The target is a TfoX C-terminal domain-containing protein from Betaproteobacteria.

Target sequence: MTTTTTNTTTTPTPIERTPNIGPTLASELRGVGIDSLEALMRVGFWDAWLQLRRVNPERDGVPACLALAGAVAGVRWNHLPPRVRADIRQRVKAART

Starting minibinder sequence: SEDNEEEERIMEMADEAIHAGDDEELKRLMKRIRSIIRELKKELDRLKREEPNMSEEERAKAIKRVYRRLDAYYNLYGSILEARKEIKEKEAQ

Structure prediction before any mutation:
Amino acid sequence: MTTTTTNTTTTPTPIERTPNIGPTLASELRGVGIDSLEALMRVGFWDAWLQLRRVNPERDGVPACLALAGAVAGVRWNHLPPRVRADIRQRVKAART
Amino acid sequence: SEDNEEEERIMEMADEAIHAGDDEELKRLMKRIRSIIRELKKELDRLKREEPNMSEEERAKAIKRVYRRLDAYYNLYGSILEARKEIKEKEAQ
Repeated sequence: MTTTTTNTTTTPTPIERTPNIGPTLASELRGVGIDSLEALMRVGFWDAWLQLRRVNPERDGVPACLALAGAVAGVRWNHLPPRVRADIRQRVKAART
Repeated sequence: SEDNEEEERIMEMADEAIHAGDDEELKRLMKRIRSIIRELKKELDRLKREEPNMSEEERAKAIKRVYRRLDAYYNLYGSILEARKEIKEKEAQ
């Protein structure tokens, strides 16, 4: 007999209350169906950045990508490891060309 | 774009100053960011009032671009503020 239910009821963190994410970025994320930190974590920062850029091609800058990566990692962007920040800068610049 | 390049350059300068614990450079960057935000708000006001040489679509795109830039600079400003607090806390030890 097994009645173990390990359900943890968690309310998603609204994307507006996610670190690194300002009101404009939050609105854009909702516009592509990403309305919570948990949703952003499932999509991943890179795919989220690509979705934002597809809707708004001028959303192609490094700061937004670093903000998304920091949010997923739970840290402010400048606390991401230096190698991670450099890789993101390189990926973003390559994707723009 | 030139906008993206400027944002990235300022972010890199901030990152270097934070790593070095250089509070004076961080103050200088905050002043520069405030000036940029001030100019962006002026541009936003102009775009919202009227631009007879722009279609409504062009004007809406320009406004979105300004909001994006404001968002980025506010986030950077906040990151610098937090870093300066951390530096001052270490100096007080």

Every structure here is computed, and every effect on binding is a prediction rather than a measurement.

Does binding survive the binder substitution D71→Y intact?

Prediction: No, it weakens sharply. D71, on the binder's third helix, rests against target G22 and T24 and hydrogen-bonds to the backbone of T24 and L25. That is the first turn of a target helix, where exposed backbone NH groups suit a negatively charged side chain. Tyrosine is bulky and neutral, and with it no reliable bound arrangement emerges. The starting design remains the incumbent, the best design so far and the base for the next step.

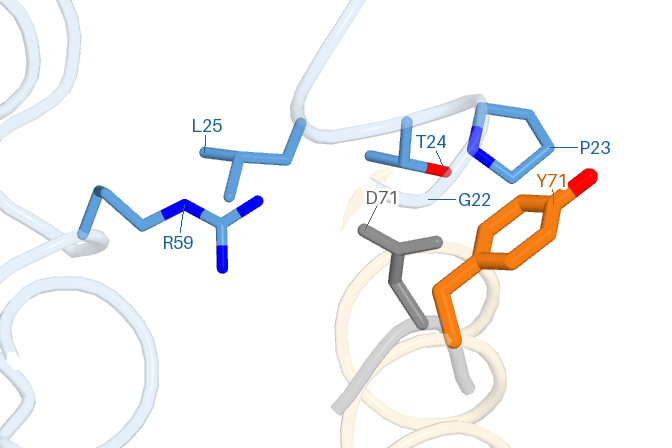
D71→Y near target G22, T24 and L25, with the old side chain in gray, the new one in orange and target residues in blue. Throughout, dashed lines are the polar contacts of just the one model drawn; a bond that most other predictions lack is treated as absent in the text.

Would D71→M likely compromise the binder's hold on the target?

Prediction: Yes, and severely. Again the binder cannot be placed with confidence. Methionine is slimmer and more flexible than tyrosine, so the ring alone probably was not the trouble. Both lack the carboxylate that meets the target backbone.

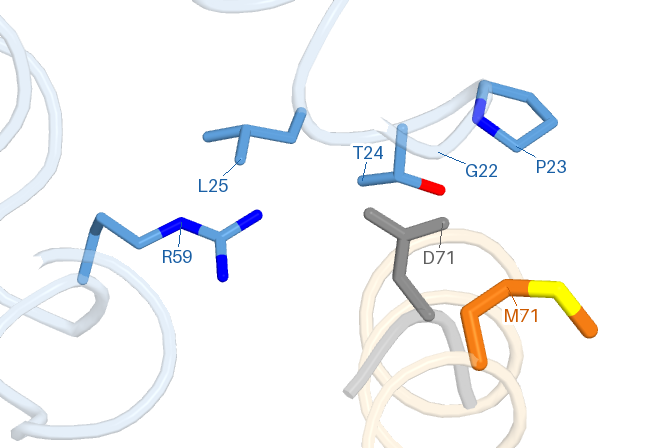
D71→M beside target G22, T24 and L25.

Can L76→D be regarded as beneficial for engaging the target?

Prediction: No, it is detrimental. L76, on the binder's third helix, lies against target W77, which aspartate only grazes. Binder M11 also loses contact with target P63 and L66, and new contacts elsewhere, including a salt bridge from binder R68 to target E58, do not compensate. A charge is probably unwelcome beside this hydrophobic patch.

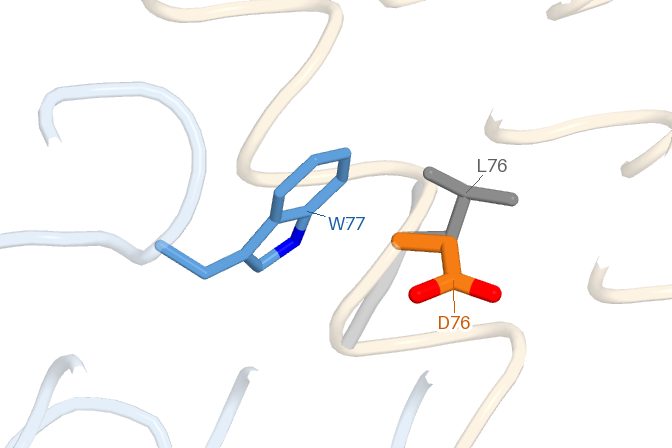
L76→D next to target W77.

Does binding come through S79→M intact?

Prediction: No, it becomes far weaker. S79, on the binder's third helix, fits against target R76 and W77 and hydrogen-bonds to W77. Methionine yields no dependable model of the complex. It removes the hydroxyl and adds length where space may be tight, and either change could be responsible.

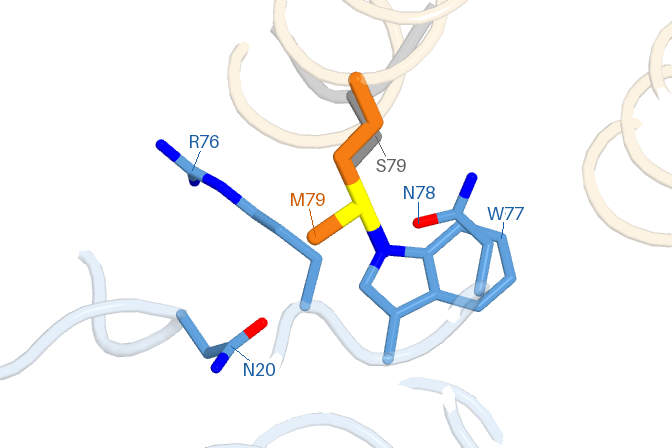
S79→M among target N20, R76, W77 and N78.

Would N4→S/Y67→E/E82→N likely loosen the binder's grip?

Prediction: Unlikely; the grip would probably tighten. On the binder's first helix, S4 keeps the hydrogen bond that N4 makes to target D60 but gives up contact with G61, while binder S1 gains a backbone hydrogen bond to D60. On the third helix, Y67 only brushes target T24, whereas E67 makes a backbone hydrogen bond with it. Binder N82 leans on target R76 as E82 does, though binder S79 loses its contact there.

The added hydrogen bonds may explain the gain, but no single substitution can be credited. All three carry forward in the new incumbent.

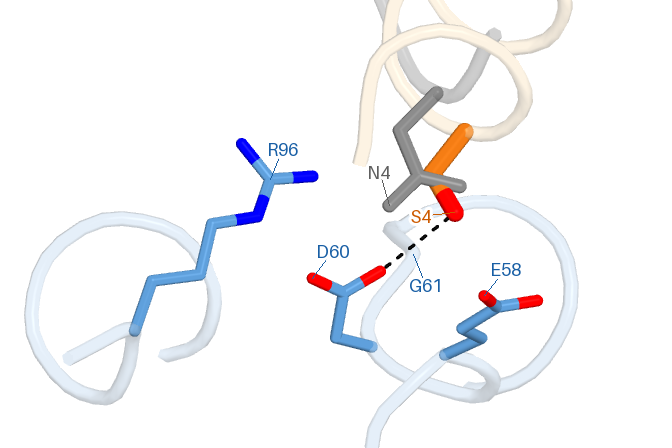
N4→S with target E58, D60, G61 and R96.

Does A83→Y count as beneficial for engagement?

Prediction: No, it is strongly detrimental. A83, on the binder's third helix, just reaches target N78. Tyrosine finds no lasting contact, and the hydrogen bond from binder E86 to target H79 disappears. The ring may disturb this edge of the interface, although these modest changes hardly explain so large a drop.

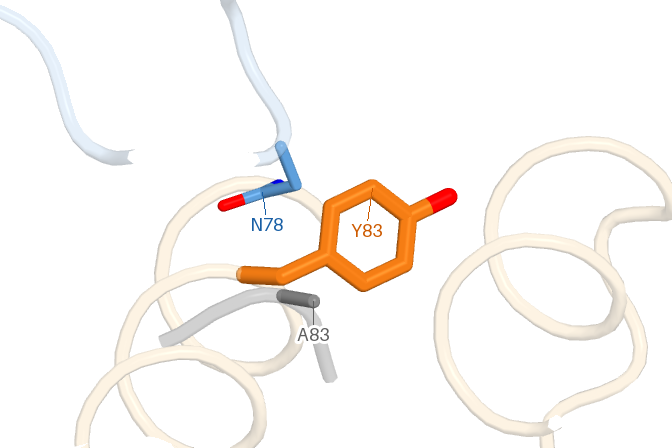
A83→Y beside target N78.

Does binding survive N75→D unharmed?

Prediction: No, it weakens greatly. N75, on the binder's third helix, lightly touches target N20, A67 and W77, and aspartate still skims N20 and W77. Elsewhere, binder D71 loses its hydrogen bond to the target T24 backbone, and binder E12 its salt bridge to target R89. Since the side chain's shape hardly changes, the likely cause is the new negative charge, one helical turn from D71.

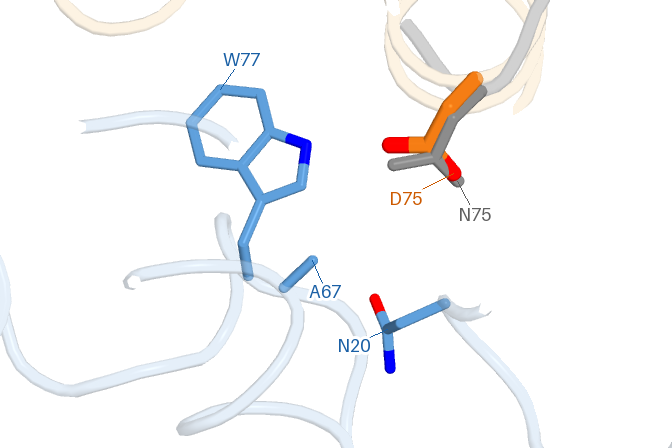
N75→D with target N20, A67 and W77.

Would L76→F likely compromise the hold on the target?

Prediction: Unlikely; the hold probably stays about the same. Phenylalanine trades leucine's contact with target W77 for one with P63. Binder N75 gains hydrogen bonds to target W77 and the N20 backbone, while binder E12 loses its salt bridge to target R89. Together with L76→D, this suggests that hydrophobic character matters more here than exact shape. The incumbent keeps leucine.

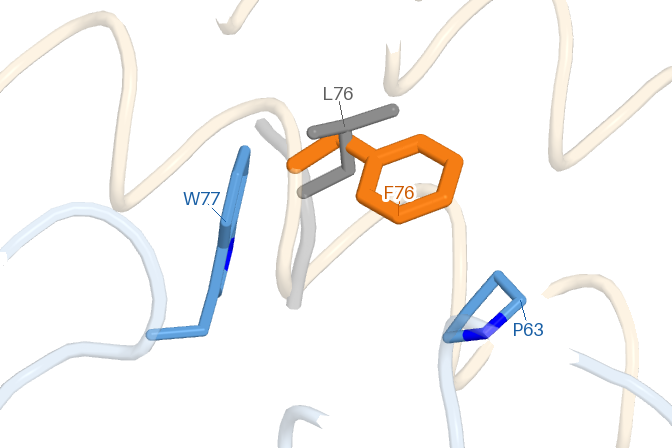
L76→F near target P63 and W77.

Can D71→T be considered helpful for binding?

Prediction: No, it is very harmful. Threonine is small and can cap a helix through its hydroxyl, yet no convincing complex forms in the model. Polarity alone seems insufficient at target T24 and L25, which probably call for the charge or reach of a carboxylate.

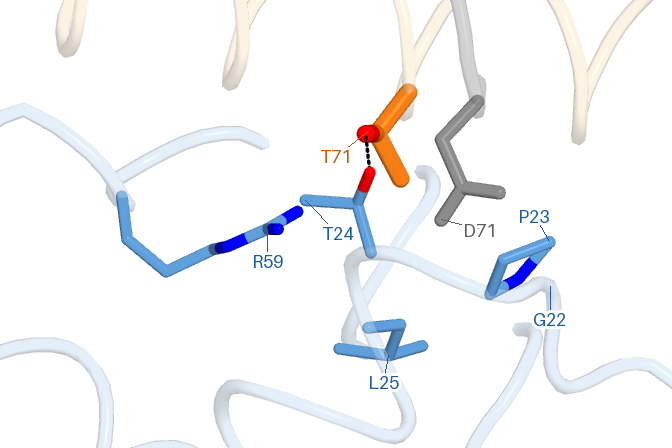
D71→T by target G22, T24 and L25.

Does binding remain intact after H19→Y?

Prediction: No, it weakens. H19, on the binder's first helix, sits against target N78 and hydrogen-bonds to its backbone. Tyrosine makes no consistent contact with the target. Its hydroxyl lies farther out than histidine's ring nitrogens, so it may overshoot the partner.

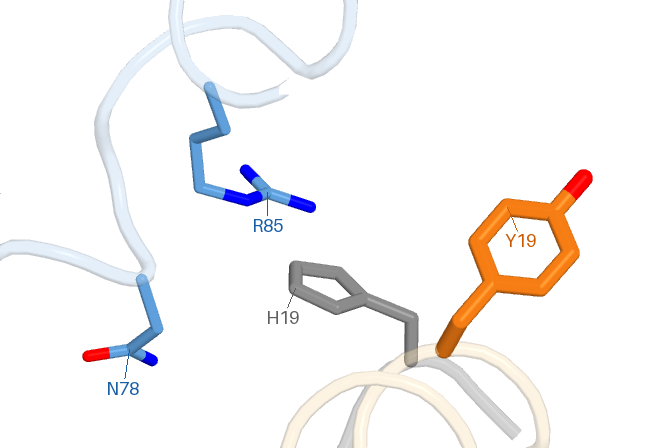
H19→Y with target N78 and R85.

Would E8→R be likely to undermine the binder's hold?

Prediction: Yes, badly. E8, on the binder's first helix, touches target V62 and forms salt bridges with K93 and R96. With arginine, the binder's placement becomes uncertain. Reversing the charge presumably turns attraction to those basic residues into repulsion.

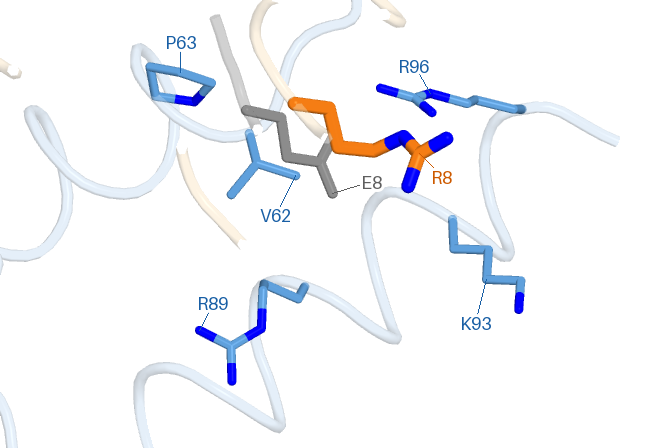
E8→R near target V62, K93 and R96.

Can E8→D be regarded as beneficial for engagement?

Prediction: Yes, it is beneficial. Aspartate keeps the salt bridge to target R96 and the contact with V62. It gives up K93, but now meets G61 and hydrogen-bonds to the backbone of V62, at the start of another target helix. The shorter side chain may hold its carboxylate there more firmly.

Elsewhere, binder I18 gains contact with target W77 as binder L76 loses it, and the salt bridge from binder E12 to target R89 goes. D8 joins the incumbent.

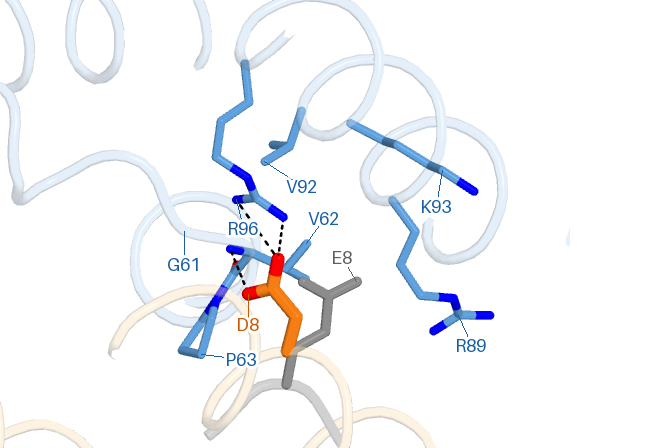
E8→D with target G61, V62, K93 and R96.

Does binding survive E67→D intact?

Prediction: Yes, essentially unchanged. Either acid at binder position 67 makes the backbone hydrogen bond with target T24, which plausibly explains why side-chain length matters so little. The incumbent retains E67.

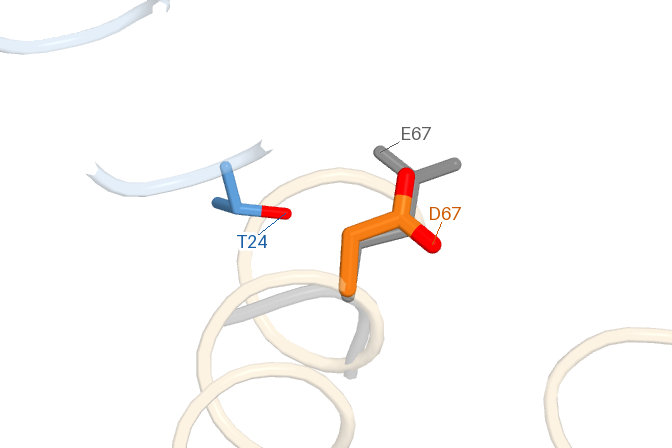
E67→D beside target T24.

Would D8→N/I18→Y/E67→D likely weaken the binder's grip?

Prediction: Yes, drastically. The model offers no trustworthy bound arrangement. E67→D is neutral alone, so suspicion falls on the first helix. Asparagine at binder position 8 removes the charge that pairs with target R96, and tyrosine at 18 may crowd target W77 and N78, where isoleucine nestles. This step cannot separate those effects.

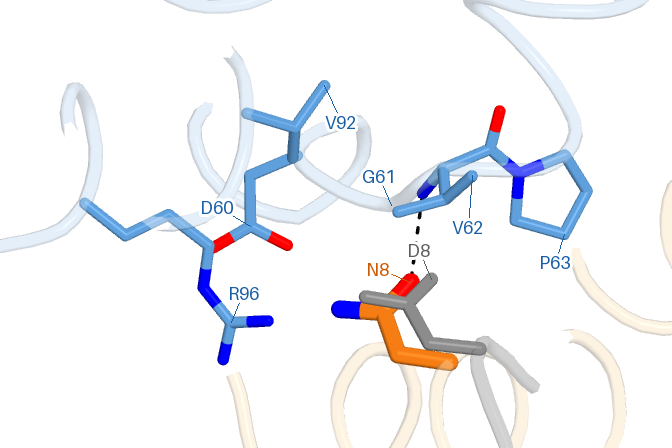
D8→N among target G61, V62 and R96.

Is H19→W beneficial for engaging the target?

Prediction: No, it is detrimental. In the incumbent, binder H19 hydrogen-bonds to target R85 as well as the N78 backbone. Tryptophan lies against target P82 instead, and binder I18 loses touch with target W77. As with tyrosine, a larger ring seems a poor exchange for histidine's well-placed polar atoms.

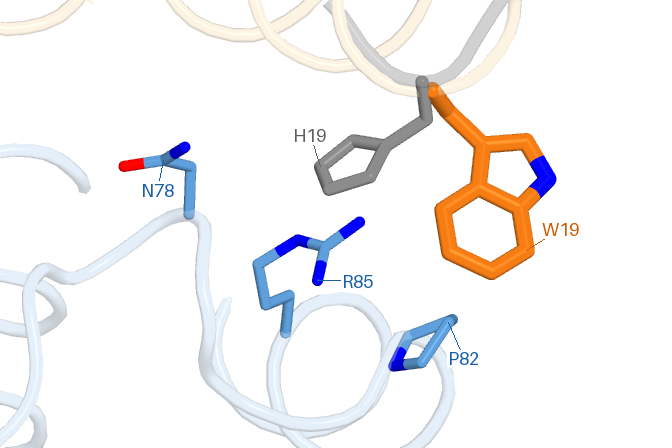
H19→W with target N78, P82 and R85.

Does binding withstand I18→S/L76→F/A83→Y?

Prediction: No, it falls steeply. Serine at binder position 18 loses isoleucine's contacts with target W77 and N78. Binder F76 reaches target P63 and binder Y83 meets target N78, but binder D15 and H19 come away from W77 and N78 respectively. On an earlier incumbent, L76→F alone is neutral and A83→Y alone is very damaging, so the tyrosine is a likely contributor, perhaps alongside the serine.

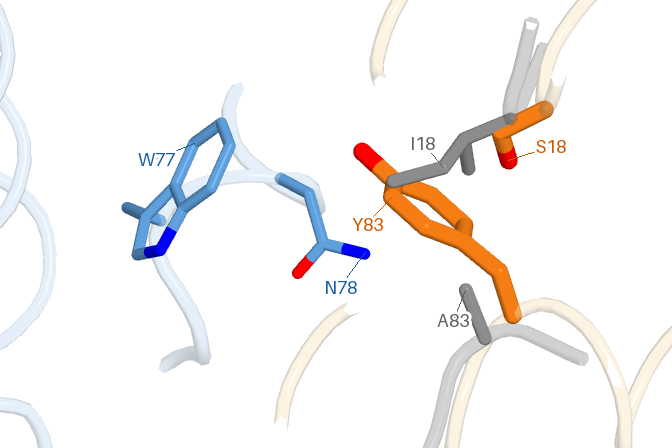
A83→Y and I18→S around target W77 and N78.

Would S4→D/R65→E/D71→E likely compromise the hold?

Prediction: Yes, the hold would probably loosen. Binder D4 hydrogen-bonds to the backbone of target D60 but brings like charges together. On the third helix, R65→E removes the salt bridge to target E58. Binder E71 still bonds to the backbone at target T24 and L25 and adds contact with P23, though binder E67 loses its bond to T24.

Glutamate thus preserves the helix-capping arrangement, and the cost may come from adding negative charge near target E58 and D60. None of these substitutions is tested alone, however.

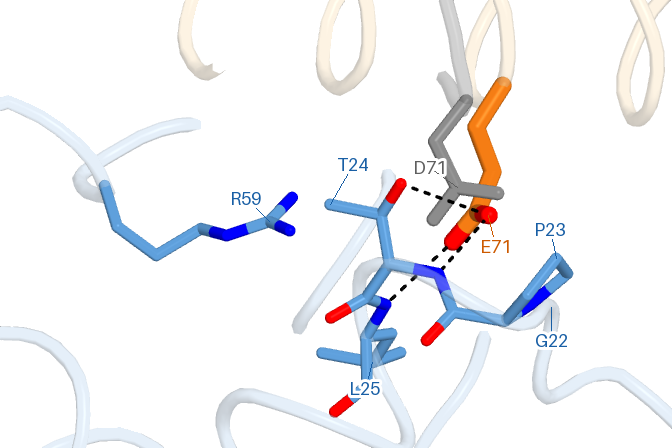
D71→E with target G22, P23, T24 and L25.

Can E5→Q/I18→M/E86→I be regarded as beneficial?

Prediction: No, the combination is detrimental. Position 5, on the binder's first helix, only skims target R96 either way, and M18 keeps isoleucine's contacts with target W77 and N78. On the third helix, I86 cannot make glutamate's hydrogen bond to target H79. Binder H19 also loses its bonds to target N78 and R85. These losses apparently outweigh new contacts with target V62 and W77, though the blame cannot be assigned to one substitution.

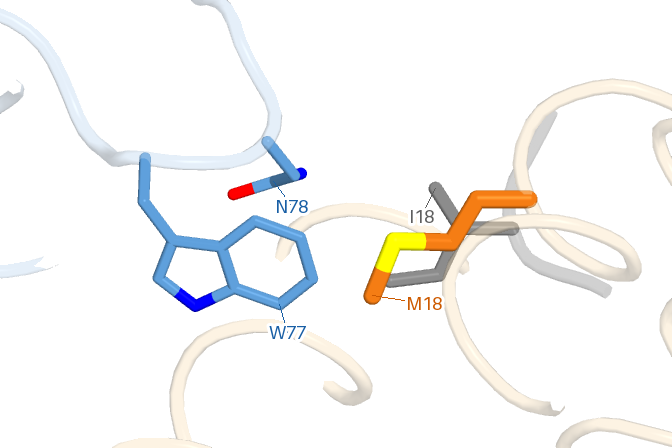
I18→M next to target W77 and N78.

Does binding survive M11→Y intact?

Prediction: Yes, and it improves. On the binder's first helix, tyrosine lies against the same target residues as methionine: P63, L66 and W77. A broad, rigid ring may cover this hydrophobic patch better than a flexible chain. Binder D15 also gains contact with target R89, and binder R68 with target T24 and E28, while binder S4 and R65 fit less closely against target D60 and E58. Y11 enters the incumbent.

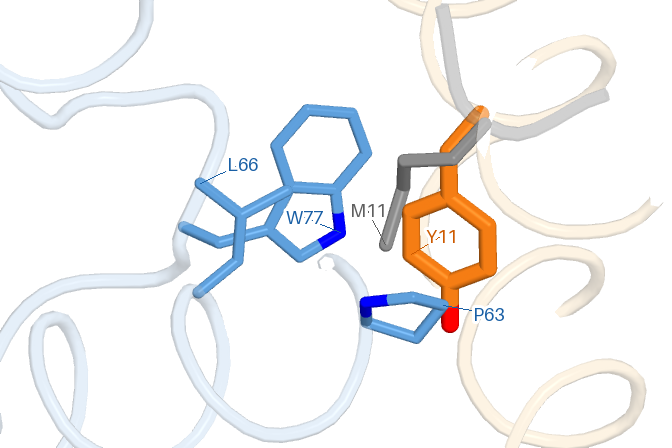
M11→Y with target P63, L66 and W77.

That incumbent is the best design overall. It carries N4→S/E8→D/M11→Y/Y67→E/E82→N and is predicted to bind far better than the starting design, with a confidently modeled interface.

Final sequence: SEDSEEEDRIYEMADEAIHAGDDEELKRLMKRIRSIIRELKKELDRLKREEPNMSEEERAKAIKRVERRLDAYYNLYGSILNARKEIKEKEAQ

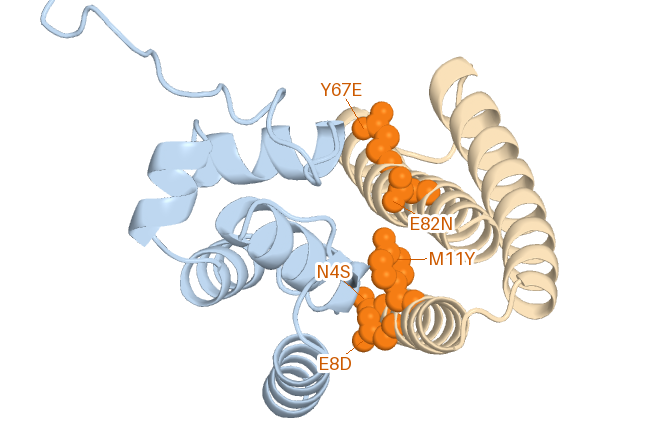
The final complex, with the target in pale blue, the binder in pale orange and side chains that differ from the start as orange spheres.

So what does this target want from a binder? The predictions favor carboxylates at the starts of two target helices. Binder D71 meets the backbone of target T24 and L25, and every uncharged replacement tried fares far worse. Binder D8 meets the backbone of target V62 while pairing with R96, and here aspartate is favored over glutamate.

At the patch formed by target P63, L66 and W77, the models favor tyrosine at binder position 11 and leucine or phenylalanine at 76. Around target W77 and N78, they favor keeping the binder's hydrophobic I18, hydrogen-bonding H19 and small S79 and A83. Polar pairings complete the modeled interface: binder D15 with target R85 and R89, binder R65 and R68 with target E58, and binder E86 with target H79. Binder S4, E67 and N82 are supported as a group.

The predictions argue against a positive charge at binder position 8, acids at 75 or 76, and probably extra negative charge facing target E58 and D60. They also discourage the bulkier side chains tried at 19, 79 and 83, where the original, more compact residues fare better.